A binder at this site has to cover exposed nonpolar side chains while also accommodating the charges and backbone polar groups that lie among them. The target was a DUF2007 domain-containing protein from Brevibacillus, and the binders were a ranked series of nanobody (VHH) variants. All structures and outcomes here reflect how a structure prediction model saw the interface, and none was measured in a laboratory.

Target sequence: MEKSLYFVVSWADAKQYSDALKKLGIEHIIETPEEIPSLVPGELAFVFPSLPVRIYAKVRTLFSHNGKRY

Starting nanobody: QVQLQESGGGLVQAGGSLRLSCTTSGFISNIKLLSWFRQAPGEEREFVGAIVAGTGSTDYADSVKGRFTISRDNAKNTFYLQMNSLKTEDTAVYYCAEIQIRYIYSWGSDLKIYWGQGTQVTVSS

Co-folded model of the target and the binder:
Amino acid sequence: MEKSLYFVVSWADAKQYSDALKKLGIEHIIETPEEIPSLVPGELAFVFPSLPVRIYAKVRTLFSHNGKRY
Amino acid sequence: QVQLQESGGGLVQAGGSLRLSCTTSGFISNIKLLSWFRQAPGEEREFVGAIVAGTGSTDYADSVKGRFTISRDNAKNTFYLQMNSLKTEDTAVYYCAEIQIRYIYSWGSDLKIYWGQGTQVTVSS
């Protein structure tokens, strides 16, 4: 999977986002500060490829922000 | 089945120190992150600190920075939480937790979180 953008979440929230994305059928990769050094150890990143506009809208709504460029 | 076991909790006076241990039965190479959390009665479980398994990088909640230190001993499959300058507000059940992330081809990431049973820390004045 190409890596185009990511959304940063806390540990506490990670399972709910993972479950929501699986229910929506949206493929994602979860990365740690090991892969993205700008994260702190209490954070995880949900990573996506370039998304069609319709899918990006769903993802943006789920995370409540625009995300960051990988 | 991964099992986490905390130990080292107990009663300590304010200003004192205590070291908690977390021993895992899992393969240490599968662990991406190890975190400590705590929960006081009537409160939500609070993040205390974490260590990135691959780099050893750590981070801490503001309330414990400078007082608590996370370390690891790979030979013993054990992680530690060194707690110094303890305060009564540090009283809680302390949990260790490990995150494993596995890439499942065609499906993406599979997140697994494993929790220990907890160990009580009581700080008296």

Numbering runs sequentially along each chain rather than by an antibody scheme, and residues are the binder's unless assigned to the target. At the start, L33, S35, F37, A97 and I99 surrounded the target's helical W11, while CDR2 lay against target loop residues P33, E34 and P41. CDR3 followed the target's H28 to I30 strand, where S109 hydrogen-bonded to the backbone. K32 formed a salt bridge with target E35, as did D110 with target K22.

Trial 1 made the CDR2 swaps V52H and S57R. V52 had rested against target P33, E34 and P41, and S57 had grazed that same P41. The modelled interface improved, and the variant became the running best. H52 kept target P33 and E34, R57 brushed both, T55 gained a hydrogen bond to target E34, and L111 reached target S18. The added contacts may have helped, but neither swap could be credited alone.

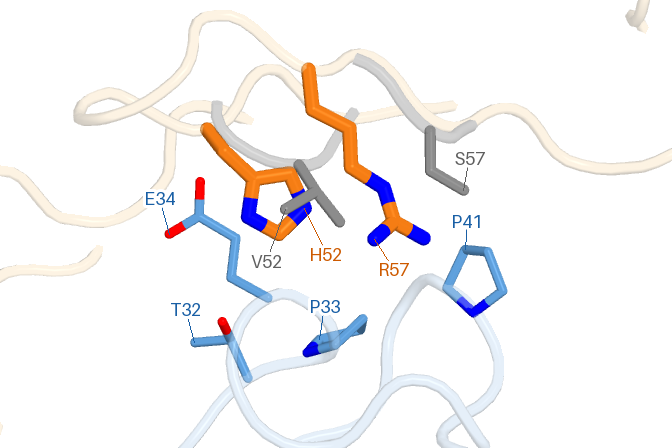
V52H and S57R near target P33, E34 and P41, with old side chains in gray, new ones in orange and target residues in blue. In every panel, a dashed line is a polar contact in that particular model; the discussion ignores those that don't recur across predictions.

Trial 2 applied D110S to the CDR3 aspartate that paired with target K22. By the model, the variant was less likely to bind. S110 only skimmed the lysine, and a short, neutral hydroxyl presumably could not replace the attraction between opposite charges.

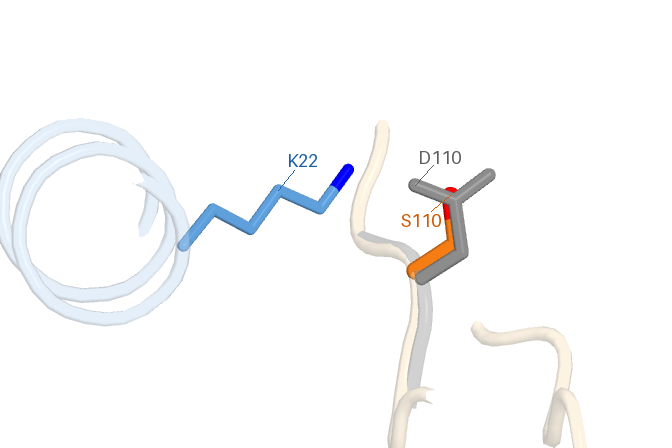
D110S beside target K22.

Trial 3 combined K32R in CDR1 with L111D in CDR3. K32 had contacted target T32 and formed salt bridges with target E34 and E35, while L111 had sat against target A14, S18 and I30. Predicted binding became far less likely. The model could not place the binder reliably, so new contacts could not be read. A carboxylate in a largely nonpolar niche was a plausible cause, although K32R may have contributed.

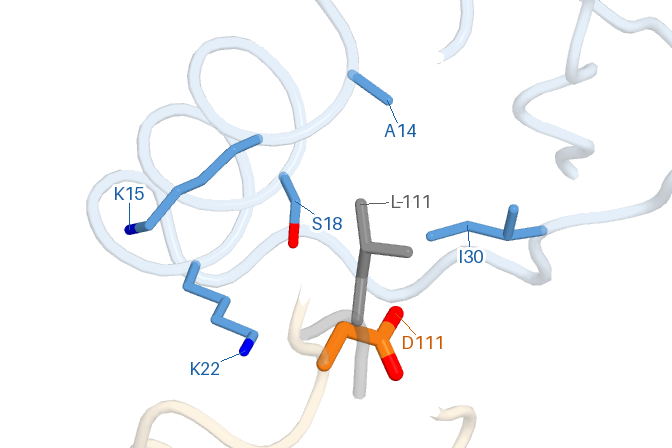
L111D, laid onto the earlier design's pose, among target A14, S18 and I30.

Trial 4 paired the CDR3 swaps Y103I and L111M. Y103 had leaned on target I29, and L111 on target A14, S18 and I30. The modelled interface deteriorated. I103 held no consistent contact, while M111 kept target A14 and I30 and traded target S18 for K15. Isoleucine may have been too short to reach the strand, or methionine a poorer fit against the helix.

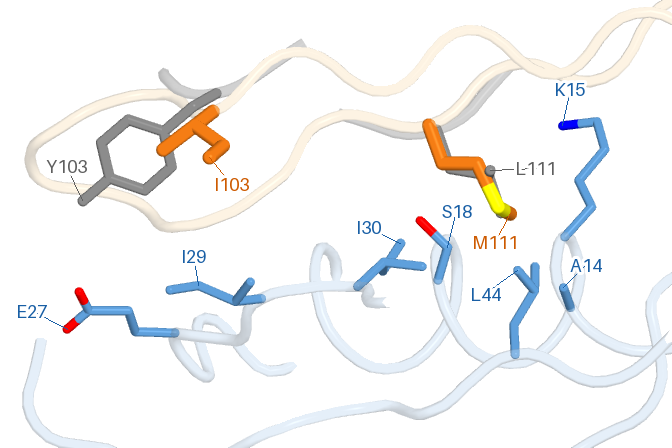
L111M and Y103I with target A14, K15, S18, I29 and I30.

Trial 5 introduced R57Y and, in CDR3, W107N. R57 had lightly touched target P33 and E34, and W107 had lain against target K22. The model judged this variant much less likely to bind. Y57 found no lasting partner, N107 merely brushed target E27 and H28, and T55 lost its hydrogen bond to target E34. Losing the broad indole surface and loosening CDR2 could both have mattered.

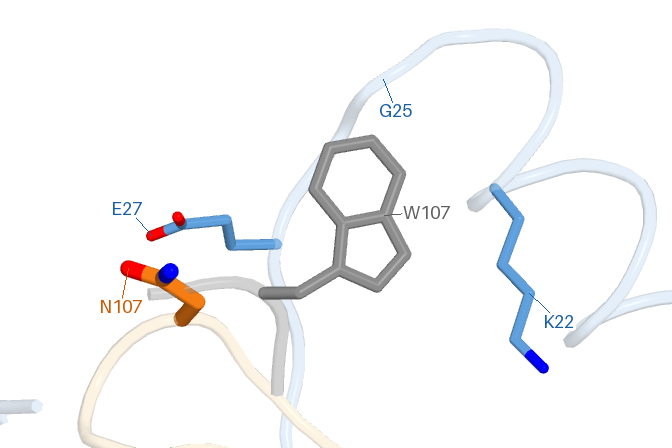
W107N near target K22, G25 and E27.

Trial 6 restored valine with H52V and added Y103R. H52 had contacted target P33 and E34, and Y103 target I29. Binding became more likely by the model, and both swaps joined R57 in the running best. V52 met target P33 and P41, and R103 retained target I29, probably through its long aliphatic stem. R57 gained a hydrogen bond to the backbone of target P37, A50 reached target P41, and L33 reached target L44. The gains apparently outweighed the loss of K32's salt bridges and of F47's contact with target P41.

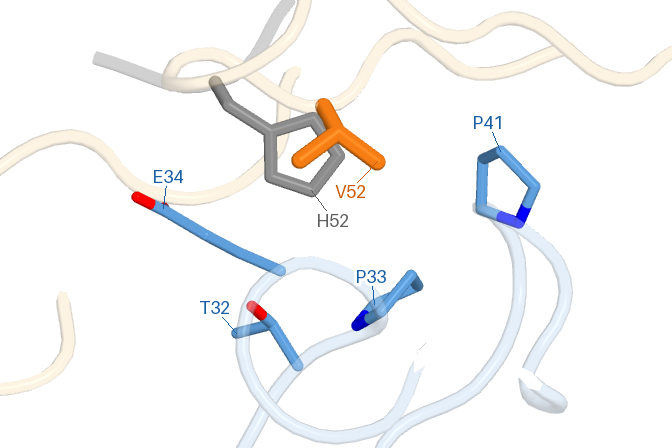
H52V with target T32, P33, E34 and P41.

Trial 7 tested I28T in CDR1 with W107R. I28 had no regular target partner. W107, in the new running best, lay among target M1, E2, K3, I29, V47, F48 and P49, its backbone hydrogen-bonded to that of target H28. The pair made the modelled interface deteriorate. T28 stayed out of contact and R107 only grazed target E27 and H28, making the lost tryptophan packing the likelier cause.

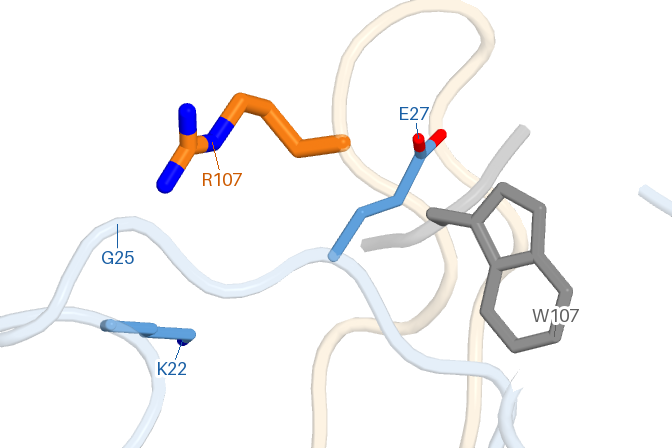
W107R, with the old binder laid onto the new pose, near target K22, G25 and E27.

Trial 8 joined T58I in CDR2 to D110G. T58 had been in marginal contact with target P41, and D110 had paired with target K22. The result was less likely to bind, according to the model. I58 remained marginal, and G110 made no sustained contact. As in trial 2, the missing salt bridge offered an explanation, perhaps compounded by the flexibility of glycine.

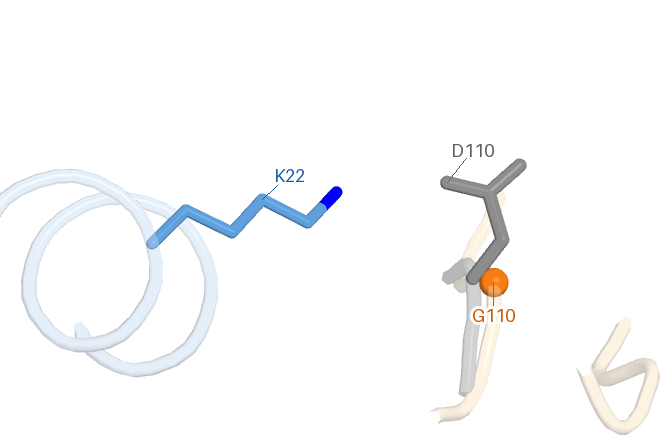
D110G beside target K22.

Trial 9 made the swaps S109F and L111H. S109 had hydrogen-bonded to the backbone of target H28 and I30 and rested on target I29 and I30, while L111 had contacted target A14 and I30. The modelled interface deteriorated sharply, leaving no dependable placement of the binder. A phenyl ring might have crowded the strand pairing, and histidine might have been too polar for the leucine's niche, but the effects could not be separated.

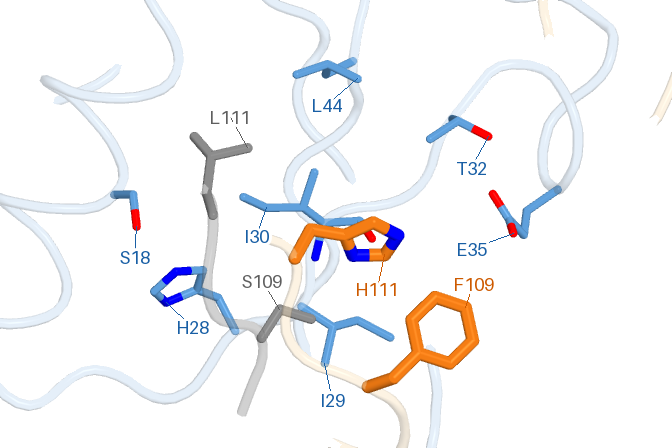
L111H and S109F near target S18, H28, I29 and I30.

Trial 10 combined V52W and L111Q. V52 had touched target P33 and P41, and L111 target A14 and I30. By the model, binding was far less likely. W52 contacted and hydrogen-bonded to target T32 and E34. Q111 stayed against target I30, hydrogen-bonded to its backbone, and used its own backbone to bond to target K22. Elsewhere, K32, F47 and I113 gained contacts, while L33, A50 and T55 lost some. The new hydrogen bonds seemingly did not repay the disturbed nonpolar packing, since polar groups must give up water to form them.

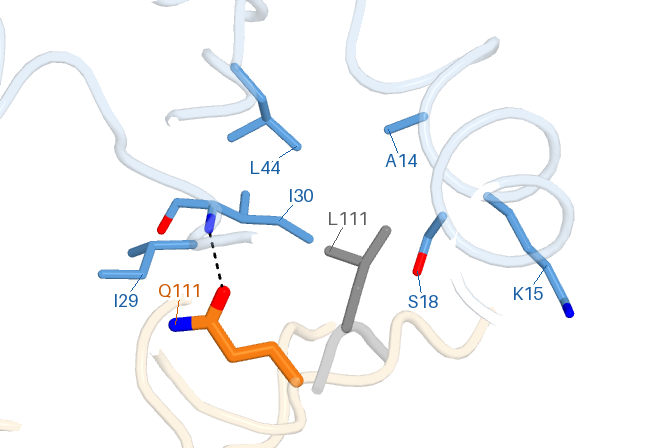
L111Q among target A14, K15, S18 and I30.

Trial 11 changed one CDR3 residue, G108F, where the glycine had scarcely reached target H28. The modelled interface improved, and the swap was carried forward. F108 lay against target K22 and H28. Its ring probably covered a vacant surface between helix and strand, where a lysine stem and an imidazole both suit an aromatic neighbour.

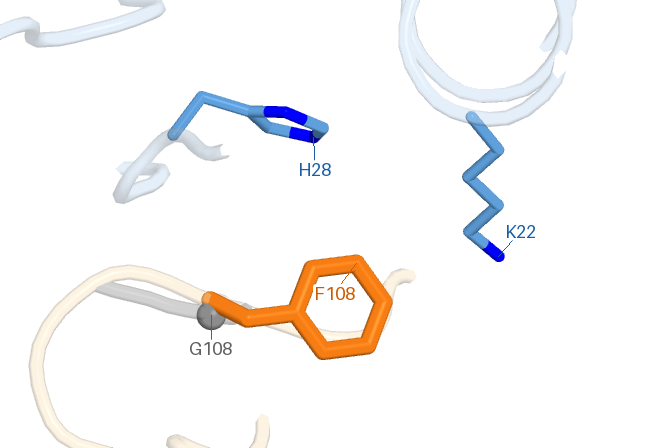
G108F with target K22 and H28.

Trial 12 paired W107R with D110F. W107 had occupied the site described in trial 7, now including target E27, and D110 had held its salt bridge to target K22. A large deterioration of the modelled interface followed. R107 kept the backbone bond to target H28 and formed a salt bridge with target E27, but left the rest of the site. F110 rested on target K22, R103 paired with target E31, and F108 shifted from target K22 and H28 to E27. The new charge pairs appeared to be poor compensation for the tryptophan and aspartate together.

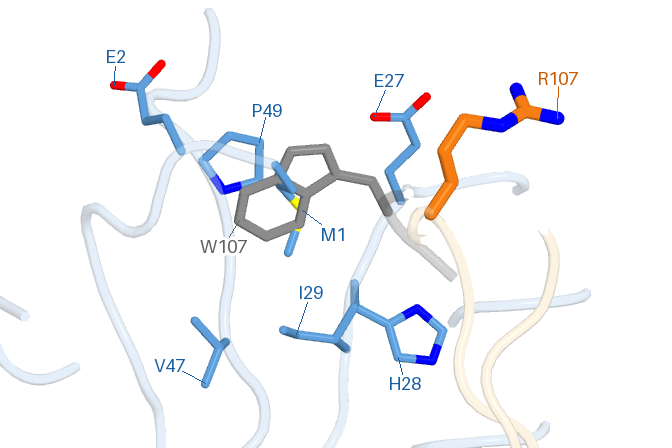
W107R near target M1, E27, H28, I29, V47 and P49.

Trial 13 applied R103S to the arginine lying on target I29. The model rated this variant less likely to bind. S103 had no persistent contact, and W107 lost target K3, I29 and V47. A long side chain at 103 may therefore both cover the strand and help seat the tryptophan.

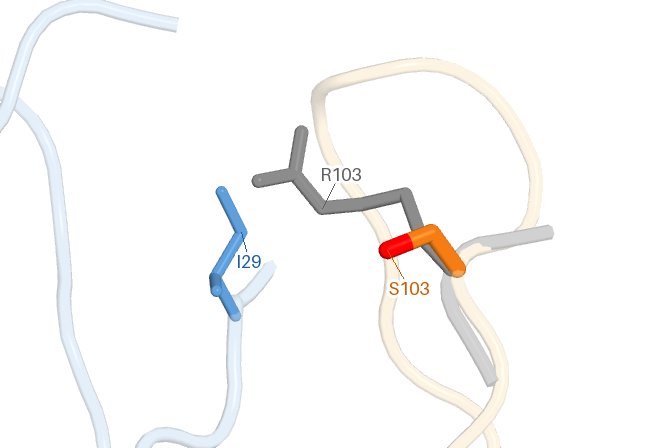
R103S beside target I29.

Trial 14 tested I101E at a CDR3 position that had rested on target I30. The modelled interface deteriorated severely. E101 was left at the fringe of that isoleucine, and R57 lost target P41, although K32 regained its salt bridge with target E35. The likely cost was placing a charge against a hydrocarbon side chain that could not stabilize it.

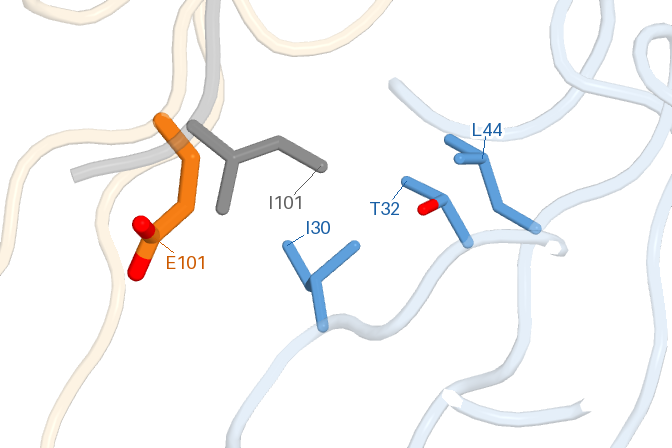
I101E with target I30, T32 and L44.

Trial 15 combined E98A in CDR3 with W107R. E98 had only skirted target W11, whereas W107 had filled its site between the target's N terminus and strands. Predicted binding became less likely. A98 remained peripheral, and R107 again paired with target E27 and kept the backbone bond. F108 moved from target K22 to E27, and L111 lost target A14 and S18. Removing the indole may have unsettled the adjoining stretch of CDR3.

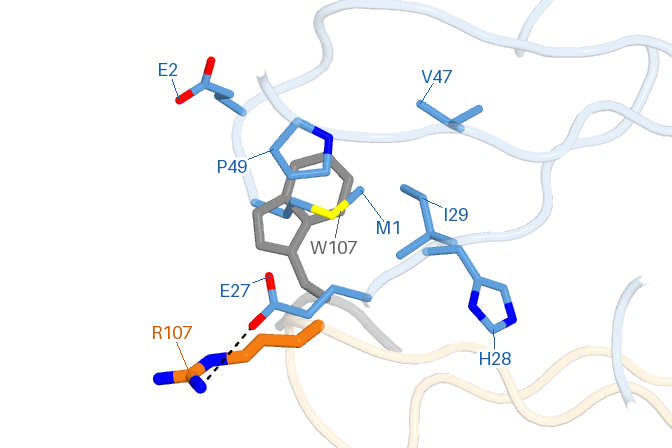
W107R with target E2, E27, H28, V47 and P49.

Trial 16 coupled L34Y in CDR1 to W107R. L34 had grazed target W11, and W107 had the same broad contacts as before. The modelled interface deteriorated. Y34 added no substantial contact, R107 repeated its interactions with target E27 and H28, F108 lost target K22, and L33 gained target P41. W107R was never tested alone, but its setbacks alongside different swaps suggested that it was the shared cause.

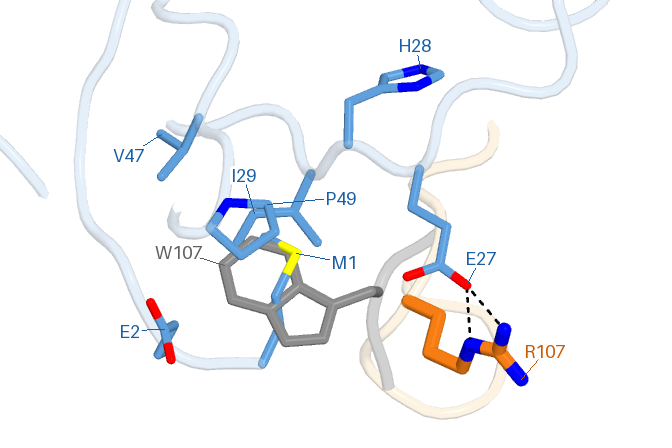
W107R among target M1, E27, H28, I29 and V47.

Trial 17 introduced R57I and F108T. R57 had hydrogen-bonded to the backbone of target P37 and L39 and lain on target P41, while F108 had covered target K22 and H28. This variant was less likely to bind, by the model. I57 only brushed target P41, T108 only brushed target H28, and L111 lost target S18. Either swap could account for the result, since isoleucine has no side-chain hydrogen-bond donor and threonine lacks a ring's reach.

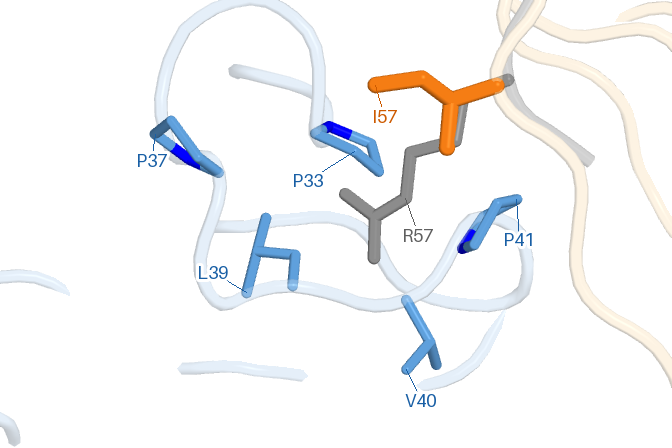
R57I near target P37, L39, V40 and P41.

Trial 18 made the adjacent CDR2 swaps G54S and T55S. Target E34 had been lightly touched by G54 and more fully by T55. In the model, the interface deteriorated. S54 gained a hydrogen bond to that glutamate, while S55 lost steady contact. A probably solvent-exposed bond may have been worth less than the threonine's packing, though the contacts did not settle the matter.

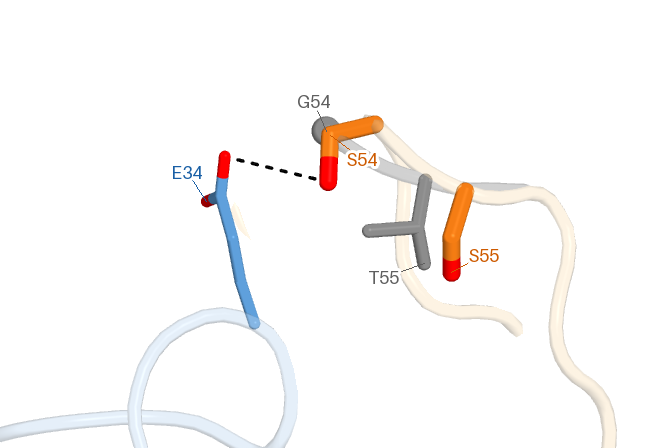
G54S and T55S beside target E34.

Trial 19 combined L34G and R103G. L34 had been at the edge of target W11, and R103 had lain on target I29. The model found binding much less likely. Neither glycine maintained contact, F108 lost target K22 and H28, and T55 lost target E34, despite some gains by K32, D59 and W107. Beyond uncovering the strand, the glycines may have loosened CDR3 and the nanobody's core, into which position 34 usually points.

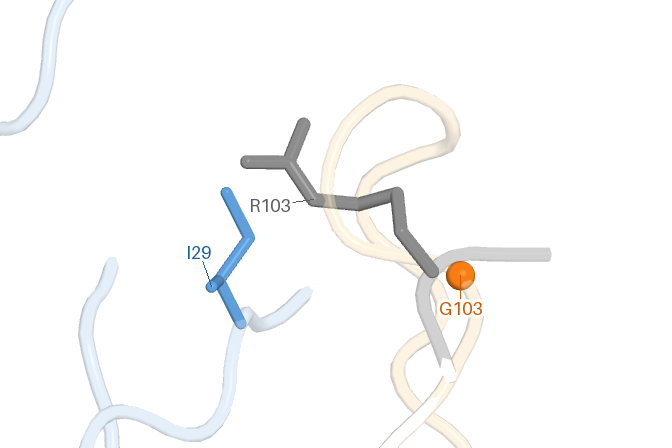
R103G beside target I29.

The overall best was the variant from trial 11, which differed from the start by S57R, Y103R and G108F. By the model it was far more likely to bind than the starting nanobody, although its interface was predicted with only moderate confidence.

Final nanobody: QVQLQESGGGLVQAGGSLRLSCTTSGFISNIKLLSWFRQAPGEEREFVGAIVAGTGRTDYADSVKGRFTISRDNAKNTFYLQMNSLKTEDTAVYYCAEIQIRRIYSWFSDLKIYWGQGTQVTVSS

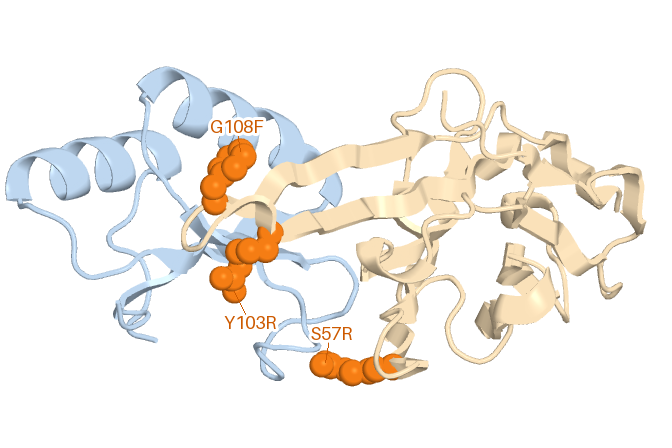
The whole final complex, with the target in pale blue, the binder in pale orange and the side chains changed by S57R, Y103R and G108F as orange spheres.

The predictions favored a CDR3 that paired with the backbone of the target's H28 to I30 strand, through positions 107 and 109, and covered the surface around it. They preferred isoleucine at 101 and leucine at 111 against target I30, a long side chain such as arginine at 103 over target I29, and tryptophan at 107 beside the target's N terminus. An aromatic ring at 108 and a carboxylate at 110 shared target K22. In CDR2, the favored combination placed valine at 52 against target P33 and P41, threonine at 55 against target E34, and arginine at 57 within hydrogen-bonding reach of the target's loop backbone. The residues enclosing target W11 were never varied, so their preferences remained untested.

The predictions argued against charged or polar groups at 101 and 111, short side chains at 103, and removal of W107 or the charge at 110. Bulk at 109 was also suspect, although that evidence, like that for 107 and 111, came only from paired swaps. Across the series, the model generally favored keeping fitted nonpolar packing over trading it for extra hydrogen bonds or salt bridges.